# Fitting a nanobody to the helical face of a DUF1798 protein

A glutamate stands out on the target's helical surface, its negative charge right beside a patch of leucine, phenylalanine and alanine. The target is a DUF1798 family protein from Bacillaceae, and the binder is a 126-residue nanobody. Every structure and outcome here is computed, and none is measured.

Target sequence: MSKTEALALTEQMLKLLDEINDLYEEVRATKKECDFTNEVEPFAKKADELTDSWQQRIEAVIQNEQGHFTGERHVGQVVENIRQLSVQAFYWSTSYSRFKGYLQSTQFLLKTMERQLKESE

Starting nanobody: QVQLVESGGGLVQAGGSLRLSCAASGRTFSTSTMGWFRQAQGKEREFVATITWFSGRTYYTNSVKGRFTISRDDATNTVYLQMNSLKPEDTAIYYCAAAGGTGSFRAREPEYMDYWGQGTQVTVSS

Backbone model:
């Protein structure tokens, strides 16, 4: 039901982070100058759409469940991190350590939520 | 279970064209980075092209850039490799592969692919 949809979207969010990381590593290694209108904006918009769908489903699960859902208070942070990372990945001048820190913390939060969705099934 | 089935290989003269197809069965196609790899006789399997699931970005090995085009059709769960201006050096078994969770950069290495087809032979004669 709604947990199955939330789980599928959480897994897609984790795959999106993998693509964001791979994109940044390539942009950083090549020092590519990416076009905002044709590359950055379409990617970020698509990432926002997936993230909005995920947020809707995860918040519905949180609303309907009796047990304490670890990570509830971090849903907004995941959304904000993805929005920033999906743009920042296109710029080779983005700080490497800061980018990876936000990426890894976002991965951790999503994996924590994924585990809880699997356990409550 | 995921199965990948290649088709479209064959014998062609240098300068000719072939289009390879890879039909995927299973639900993971729409969220998988897909790729083509090839193995010439006596050589290691090598990266040819990949297309990412999320953004559709494409990557090619240098020797095929400008001649080969990878594409995907999510409605039919099929990935294609259009091969133009074929050379004898392109002779190989071509394999379709899918990565379940790895992005484009890592998907250029065979060991990061989760699923493989059985391959289709492409032979380019001079």
């Amino acid at each position: 039901m709604s947990k199955t949809e939330a789980l599928a979207l959480t897994e897609q969010m984790l795959k999106l982070l993998d693509e964001i990381n791979d994109l940044y590593e390539e942009v950083r290694a090549t020092k590519k100058e990416c076009d905002f209108t044709n590359e950055v904006e379409p990617f970020a918009k698509k990432a926002d759409e997936l993230t909005d769908s995920w947020q809707q489903r995860i918040e519905a699960v949180i609303q309907n469940e009796q047990g304490h859902f670890t990570g509830e208070r971090h849903v907004g942070q995941v959304v904000e991190n993805i929005r920033q990372l999906s743009v920042q990945a296109f710029y080779w001048s983005t700080s490497y350590s800061r980018f990876k820190g936000y990426l890894q913390s976002t991965q951790f939060l999503l994996k924590t939520m994924e585990r809880q969705l699997k356990e409550s099934e | 279970q995921v199965q990948l089935v290649e088709s479209g290989g064959g014998l062609v003269q240098a300068g000719g064209s072939l289009r390879l197809s890879c039909a995927a069965s299973g639900r993971t196609f729409s969220t998988s980075t897909m790729g083509w790899f090839r193995q010439a006789q006596g050589k290691e399997r090598e990266f040819v092209a990949t297309i990412t699931w999320f953004s559709g970005r494409t990557y090619y090995t240098n020797s095929v850039k400008g001649r080969f085009t990878i594409s995907r059709d999510d409605a039919t769960n099929t990935v294609y490799l259009q091969m133009n201006s074929l050379k004898p050096e392109d002779t190989a078994i071509y394999y379709c592969a899918a990565a379940g969770g790895t992005g484009s950069f890592r998907a250029r290495e065979p060991e990061y692919m989760d699923y493989w087809g059985q391959g289709t032979q492409v032979t380019v004669s001079s």

Numbering runs sequentially along each chain, with no antibody scheme applied. That glutamate is the target's Glu19, and it hydrogen bonds to Thr52, Phe54 and Ser55 in the nanobody's CDR2. The Phe54 ring lies against the target's Leu16, Phe43, Lys46, Ala47 and Leu50. CDR1 meets the target's Gln12 and Lys15, while CDR3 reaches Lys15 and Asp22.

Each step mutates the nanobody and is compared with the baseline, the best design so far.

## Step 1: Thr31→Leu + Ser55→Arg

With Thr31→Leu + Ser55→Arg, predicted binding weakens. Thr31 in CDR1 hydrogen bonds to the target's Lys15, and Ser55 bonds to Glu19 while resting against Phe43. The variant has no reliable placement, so its contacts are unknown. Leucine lacks a hydroxyl and arginine may be too long for the serine's space, but either could be responsible. The baseline stays.

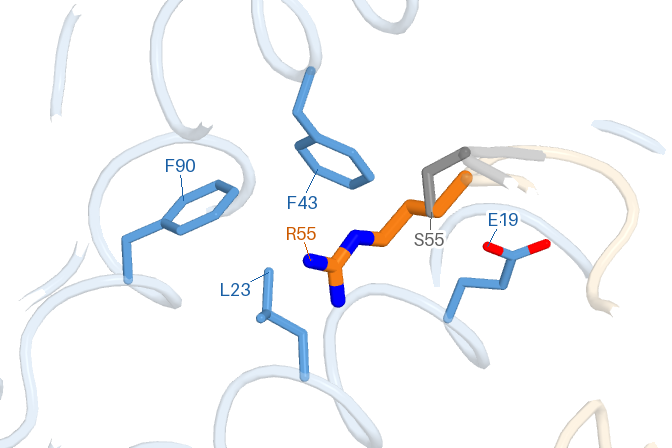
Ser55→Arg near the target's Glu19, Leu23, Phe43 and Phe90, with the old side chain gray, the new one orange and target residues blue. Dashes in these pictures mark polar contacts in a single prediction; the text follows the consensus of the predictions, so the two can differ.

## Step 2: Gly100→Arg + Arg106→Lys

For Gly100→Arg + Arg106→Lys, both in CDR3, the computed verdict is roughly neutral. Position 100 keeps its bond to the target's Lys15, which uses the backbone and needs no particular side chain. Arg106 only grazes the target's Asp22, and lysine finds no lasting partner. The nanobody's Arg57 also loses its salt bridge to the target's Glu39. Neither mutation is kept.

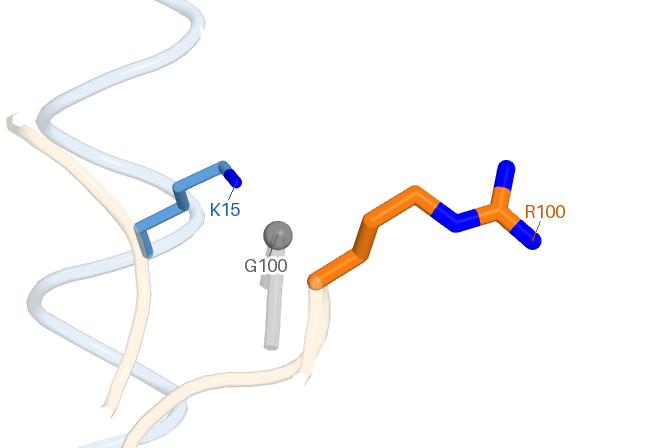
Gly100→Arg beside the target's Lys15.

## Step 3: Thr52→Trp + Thr102→Ser

According to the structural model, Thr52→Trp + Thr102→Ser increases binding. Thr52 in CDR2 touches only the target's Glu19. Tryptophan gives up the hydrogen bond there but spreads across Glu19, Asp22 and Leu23. In CDR3, Ser102 just brushes the target's Asp18, where threonine had no stable contact. The broad indole is the likelier contributor, though the pair is not separated. Both enter the baseline.

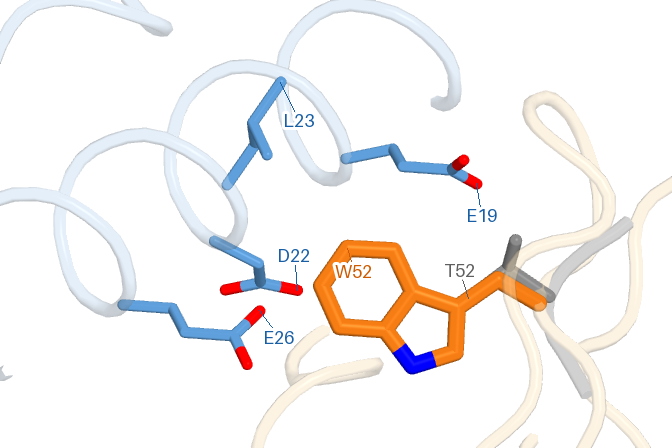
Thr52→Trp with the target's Glu19, Asp22, Leu23 and Glu26.

## Step 4: Arg57→Leu + Ser104→Gly

With Arg57→Leu + Ser104→Gly, modelled binding falls sharply. Arg57 in CDR2 lies against the target's Leu23 and pairs with Glu39, despite the like charge of Lys32 nearby. Ser104 in CDR3 has no consistent contact in this baseline. The variant cannot be placed with confidence. Leucine removes reach and charge, and glycine may loosen the loop, so both are suspects and both are dropped.

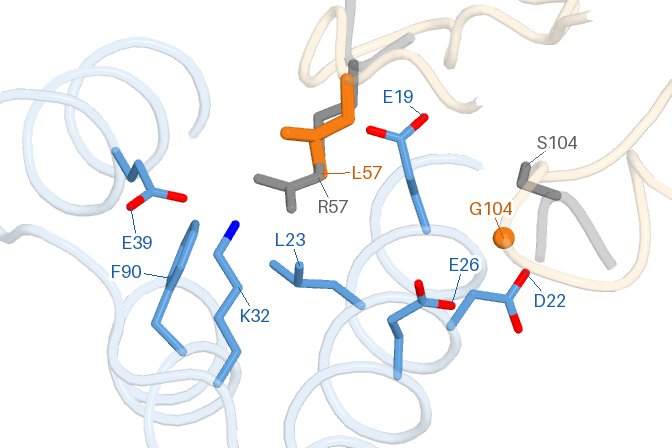
Arg57→Leu + Ser104→Gly with the target's Glu19, Asp22, Leu23, Glu26, Lys32, Glu39 and Phe90.

## Step 5: Arg57→Tyr

The predicted verdict on Arg57→Tyr is a large loss. Again no dependable pose emerges, and this time position 57 alone is responsible. The Glu39 bridge is probably only part of the reason, since step 2 loses it at little cost. A long, flexible cation may simply suit this acidic region of the target better than a rigid ring. Arg57 stays.

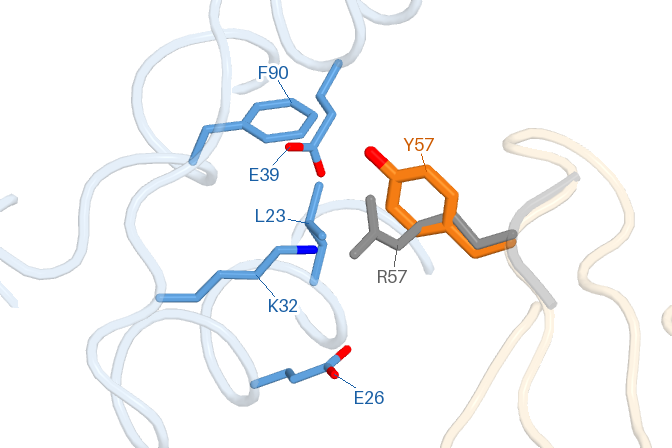
Arg57→Tyr among the target's Leu23, Glu26, Lys32, Glu39 and Phe90.

## Step 6: Ser55→Asp + Phe105→Trp

In the model, Ser55→Asp + Phe105→Trp greatly decreases binding. Aspartate puts a negative charge where serine donates a hydrogen bond to the target's Glu19, so repulsion is plausible. Tryptophan enlarges a CDR3 ring that already rests on the target's Asp22 and Glu26. With no trustworthy pose, the effects cannot be told apart, and the baseline is unchanged.

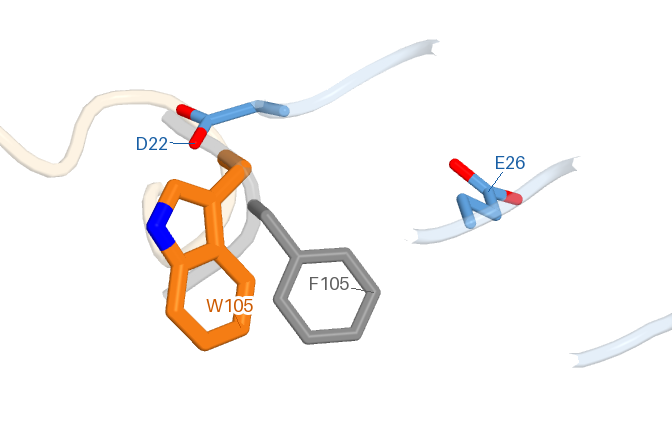
Phe105→Trp beside the target's Asp22 and Glu26.

## Step 7: Phe54→His + Phe105→Trp

With Phe54→His + Phe105→Trp, expected binding drops steeply, and the placement is again uncertain. Phe54 covers the target's hydrophobic patch around Leu16, Phe43 and Leu50, for which the smaller, polar histidine seems a poor match. However, Trp105 is shared with step 6 and could account for both results. Neither mutation is carried forward.

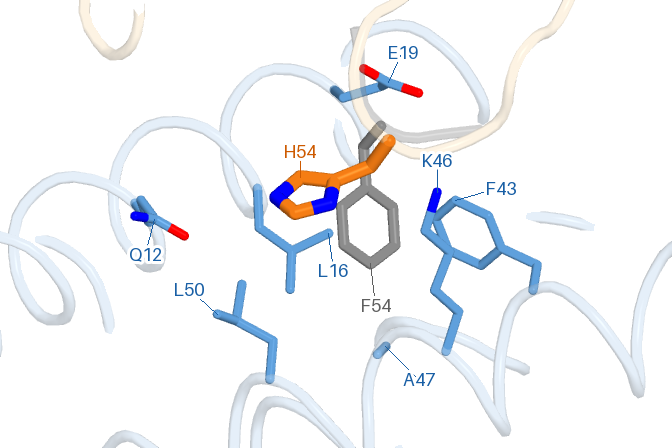
Phe54→His, with the variant laid onto the earlier pose, among the target's Gln12, Leu16, Glu19, Phe43, Lys46, Ala47 and Leu50.

## Step 8: Thr31→Asp + Met113→Tyr

For Thr31→Asp + Met113→Tyr, the computed verdict is a large gain. In this baseline Thr31 merely leans on the target's Gln12 and Lys15. Aspartate forms a salt bridge and a backbone hydrogen bond with Lys15, a natural fit for an exposed positive charge. Position 113 in CDR3 has no stable target contact before or after, though an indirect effect is possible.

The surroundings adjust too. The nanobody's Trp52 leaves the target's Leu23 for Asp18 and gains a hydrogen bond to Asp22, while its Tyr112 bonds to Asp18. Its Tyr59 and Gly100 lose their bonds to Glu26 and Lys15, respectively. Both mutations join the baseline.

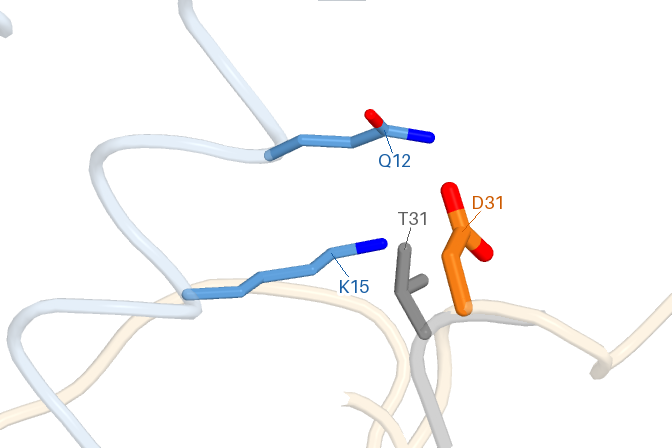
Thr31→Asp next to the target's Gln12 and Lys15.

## Step 9: Arg27→His

The structural model has Arg27→His decreasing binding severely. Arg27 in CDR1 sits near the target's Lys15, so removing its charge might seem helpful, yet the variant has no convincing pose. The contacts do not explain this result. Arg27 is retained.

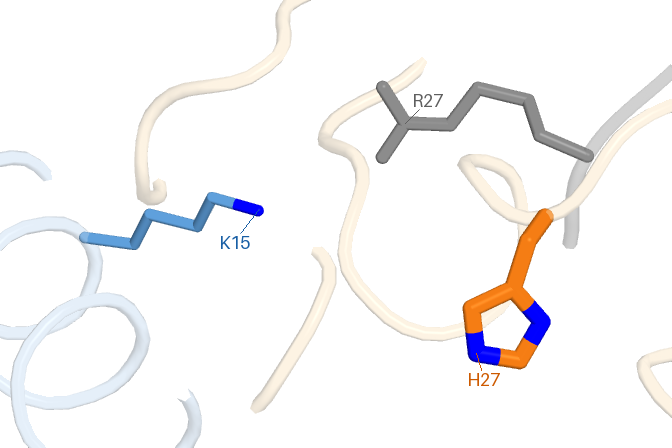
Arg27→His near the target's Lys15, with the variant laid onto the earlier pose.

## Step 10: Gly103→Lys

With Gly103→Lys, predicted binding improves. Both residues hydrogen bond to the target's Asp18 through the CDR3 backbone, and no new contact appears. Lysine may complement the helix's negative charge from a distance, or stiffen the loop relative to glycine, but both are inferences. Lys103 enters the baseline.

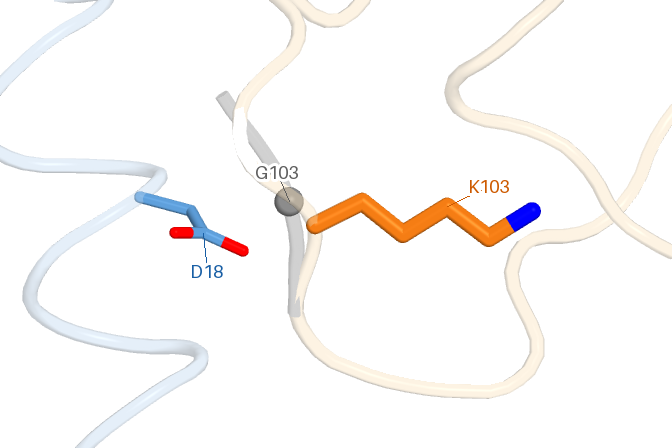
Gly103→Lys beside the target's Asp18.

## Step 11: Tyr112→Glu

The modelled verdict on Tyr112→Glu is a heavy loss. Tyr112 in CDR3 rests against the target's Asp18 and hydrogen bonds to it, whereas glutamate makes no lasting contact. The nanobody's Lys103 also lets go of Asp18, and its Arg106 no longer lies against Asp22. Replacing a hydrogen bond donor with an acid probably pushes the loop away from these carboxylates. Tyr112 stays.

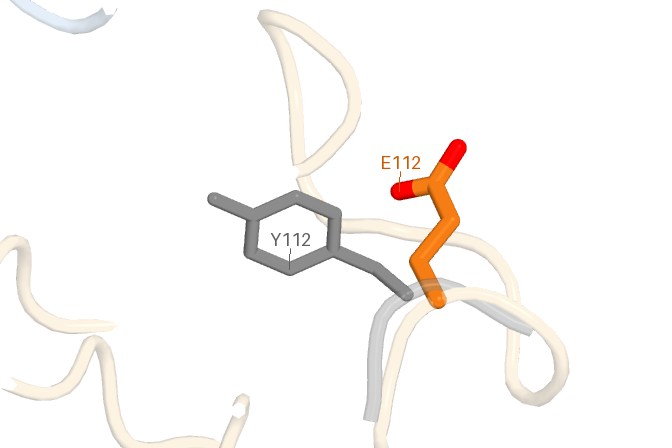
Tyr112→Glu, with the old binder laid onto the new pose and no target residue close enough to draw.

## Step 12: Arg57→His + Arg106→Tyr

According to the model, Arg57→His + Arg106→Tyr strongly decreases binding. The pose shifts, and His57 meets the target's Phe90 in place of Leu23 and Glu39. Arg106, which by now forms a salt bridge with the target's Asp22, becomes a tyrosine that touches and bonds to Glu25. Stripping positive charge from opposite an acidic surface is the likely cost, in line with the earlier changes at 57. The pair is discarded.

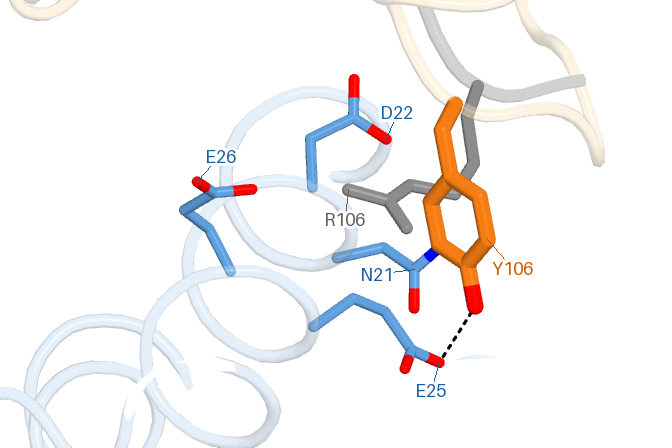
Arg106→Tyr with the target's Asn21, Asp22, Glu25 and Glu26.

## Step 13: Trp53→Ser + Arg106→Gln

With Trp53→Ser + Arg106→Gln, computed binding weakens. Serine loses the contact that Trp53 in CDR2 makes with the target's Gln12 and Lys15. Glutamine still lies along the target's Asp22 and Glu25 but cannot form a salt bridge. The backbone bonds from the nanobody's Phe54 and Ser55 to Glu19 also go, and a new bridge from its Lys65 to Glu26 evidently does not compensate. The baseline stands.

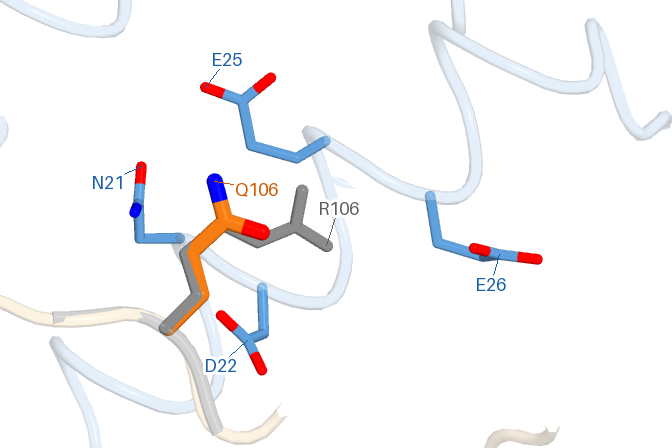
Arg106→Gln with the target's Asn21, Asp22, Glu25 and Glu26.

## Step 14: Tyr59→Arg + Lys103→Tyr

For Tyr59→Arg + Lys103→Tyr, the predicted verdict is a large loss. Tyr59 in CDR2 rests on the target's Glu26, and arginine there forms salt bridges with Asp22 and Glu26. The nanobody's Arg57 abandons Glu39 for those same acids. Meanwhile Tyr103 only skims the target, losing the backbone bond to Asp18, and Ser102 loses its own bond to that aspartate. The added bridges apparently cannot offset a loosened CDR3, or the arginines may compete. Neither mutation is kept.

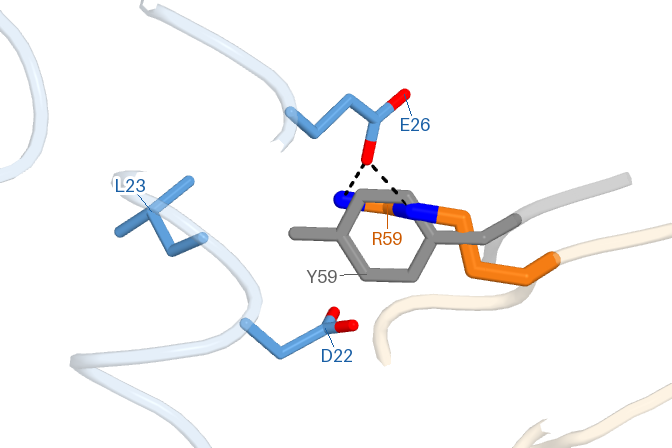
Tyr59→Arg near the target's Asp22, Leu23 and Glu26.

## Step 15: Asp31→Leu

The model indicates that Asp31→Leu decreases binding. Aspartate bonds to the target's Gln12 and pairs with Lys15, while leucine hardly reaches Lys15. The pose shifts, bringing the nanobody's Phe29 and Ser32 to the target's Glu11 and Asp18, but breaking Phe54's backbone bonds to Glu19 and Lys46. This single change supports a real role for the aspartate in step 8, and Asp31 stays.

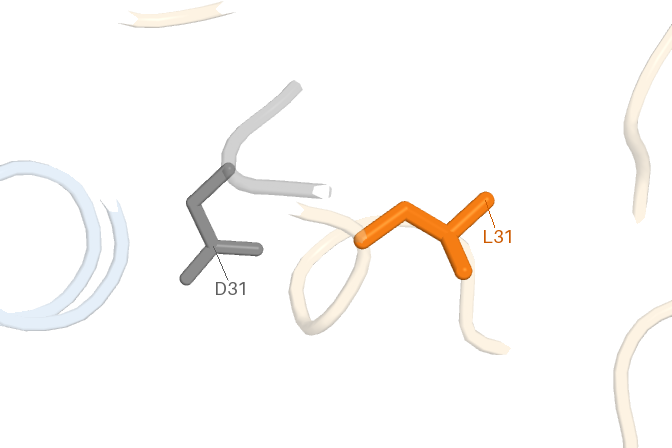
Asp31→Leu, with the old binder laid onto the new pose and no target residue near enough to show.

## Step 16: Trp53→Gln + Ser55→Tyr

With Trp53→Gln + Ser55→Tyr, expected binding weakens greatly. Glutamine keeps only a glancing contact with the target's Lys15. Tyrosine lies against the target's Pro42 and Phe43 but gives up serine's hydrogen bonds to Glu19, and the nanobody's Phe54 loses its backbone bond there too. Disruption around Glu19 is a plausible cause, though the blame cannot be divided. The baseline is unchanged.

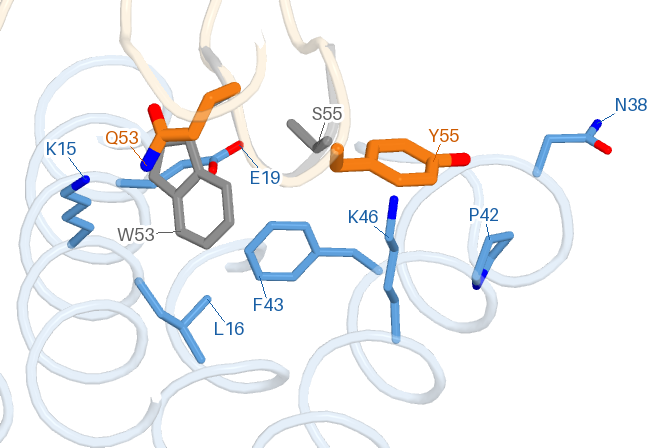
Trp53→Gln + Ser55→Tyr with the target's Lys15, Leu16, Glu19, Asn38, Pro42, Phe43 and Lys46.

## The best design

The best design comes from step 10 and carries Thr31→Asp + Thr52→Trp + Thr102→Ser + Gly103→Lys + Met113→Tyr. It is predicted to bind far better than the start, with a confidently modelled interface.

Final nanobody: QVQLVESGGGLVQAGGSLRLSCAASGRTFSDSTMGWFRQAQGKEREFVATIWWFSGRTYYTNSVKGRFTISRDDATNTVYLQMNSLKPEDTAIYYCAAAGGSKSFRAREPEYYDYWGQGTQVTVSS

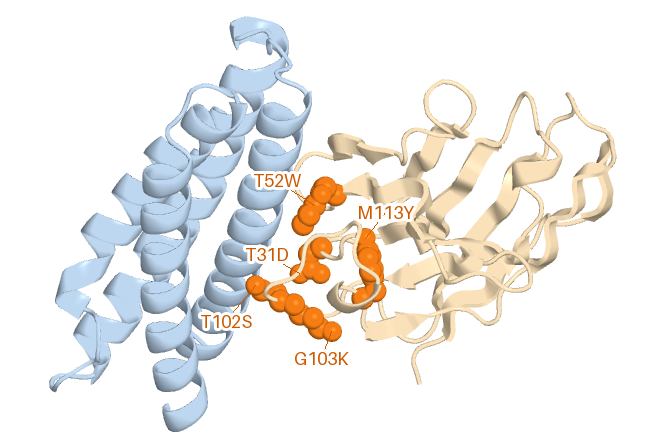
The whole final complex, with the target pale blue, the binder pale orange and side chains that differ from the start as orange spheres.

## What this target wants

The predictions favor an aromatic CDR2 around the target's Glu19. On the nanobody, that means Trp52 along the acidic helix, Trp53 over Gln12 and Lys15, Phe54 on the hydrophobic patch, and a small hydroxyl at 55 for Glu19 itself. Much of this evidence comes from paired mutations.

Single mutations give firmer support to an acid at 31 for the target's Lys15, arginine at 57 near Leu23 and Glu39, and tyrosine at 112 for Asp18. They also favor lysine over glycine at 103 and arginine over histidine at 27, for less clear reasons. In the final model, the nanobody's Ser102, Arg106 and Arg108 supply donors and positive charge to the target's Asp18, Asp22 and Glu26, respectively.

The predictions argue against leucine at 31, an acid at 112 and uncharged replacements at 57, and more tentatively against bulk or charge at 55 and tryptophan at 105. Extra salt bridges do not guarantee better predicted binding, particularly when the hydrogen bonds to the target's Asp18 or Glu19 are lost along the way.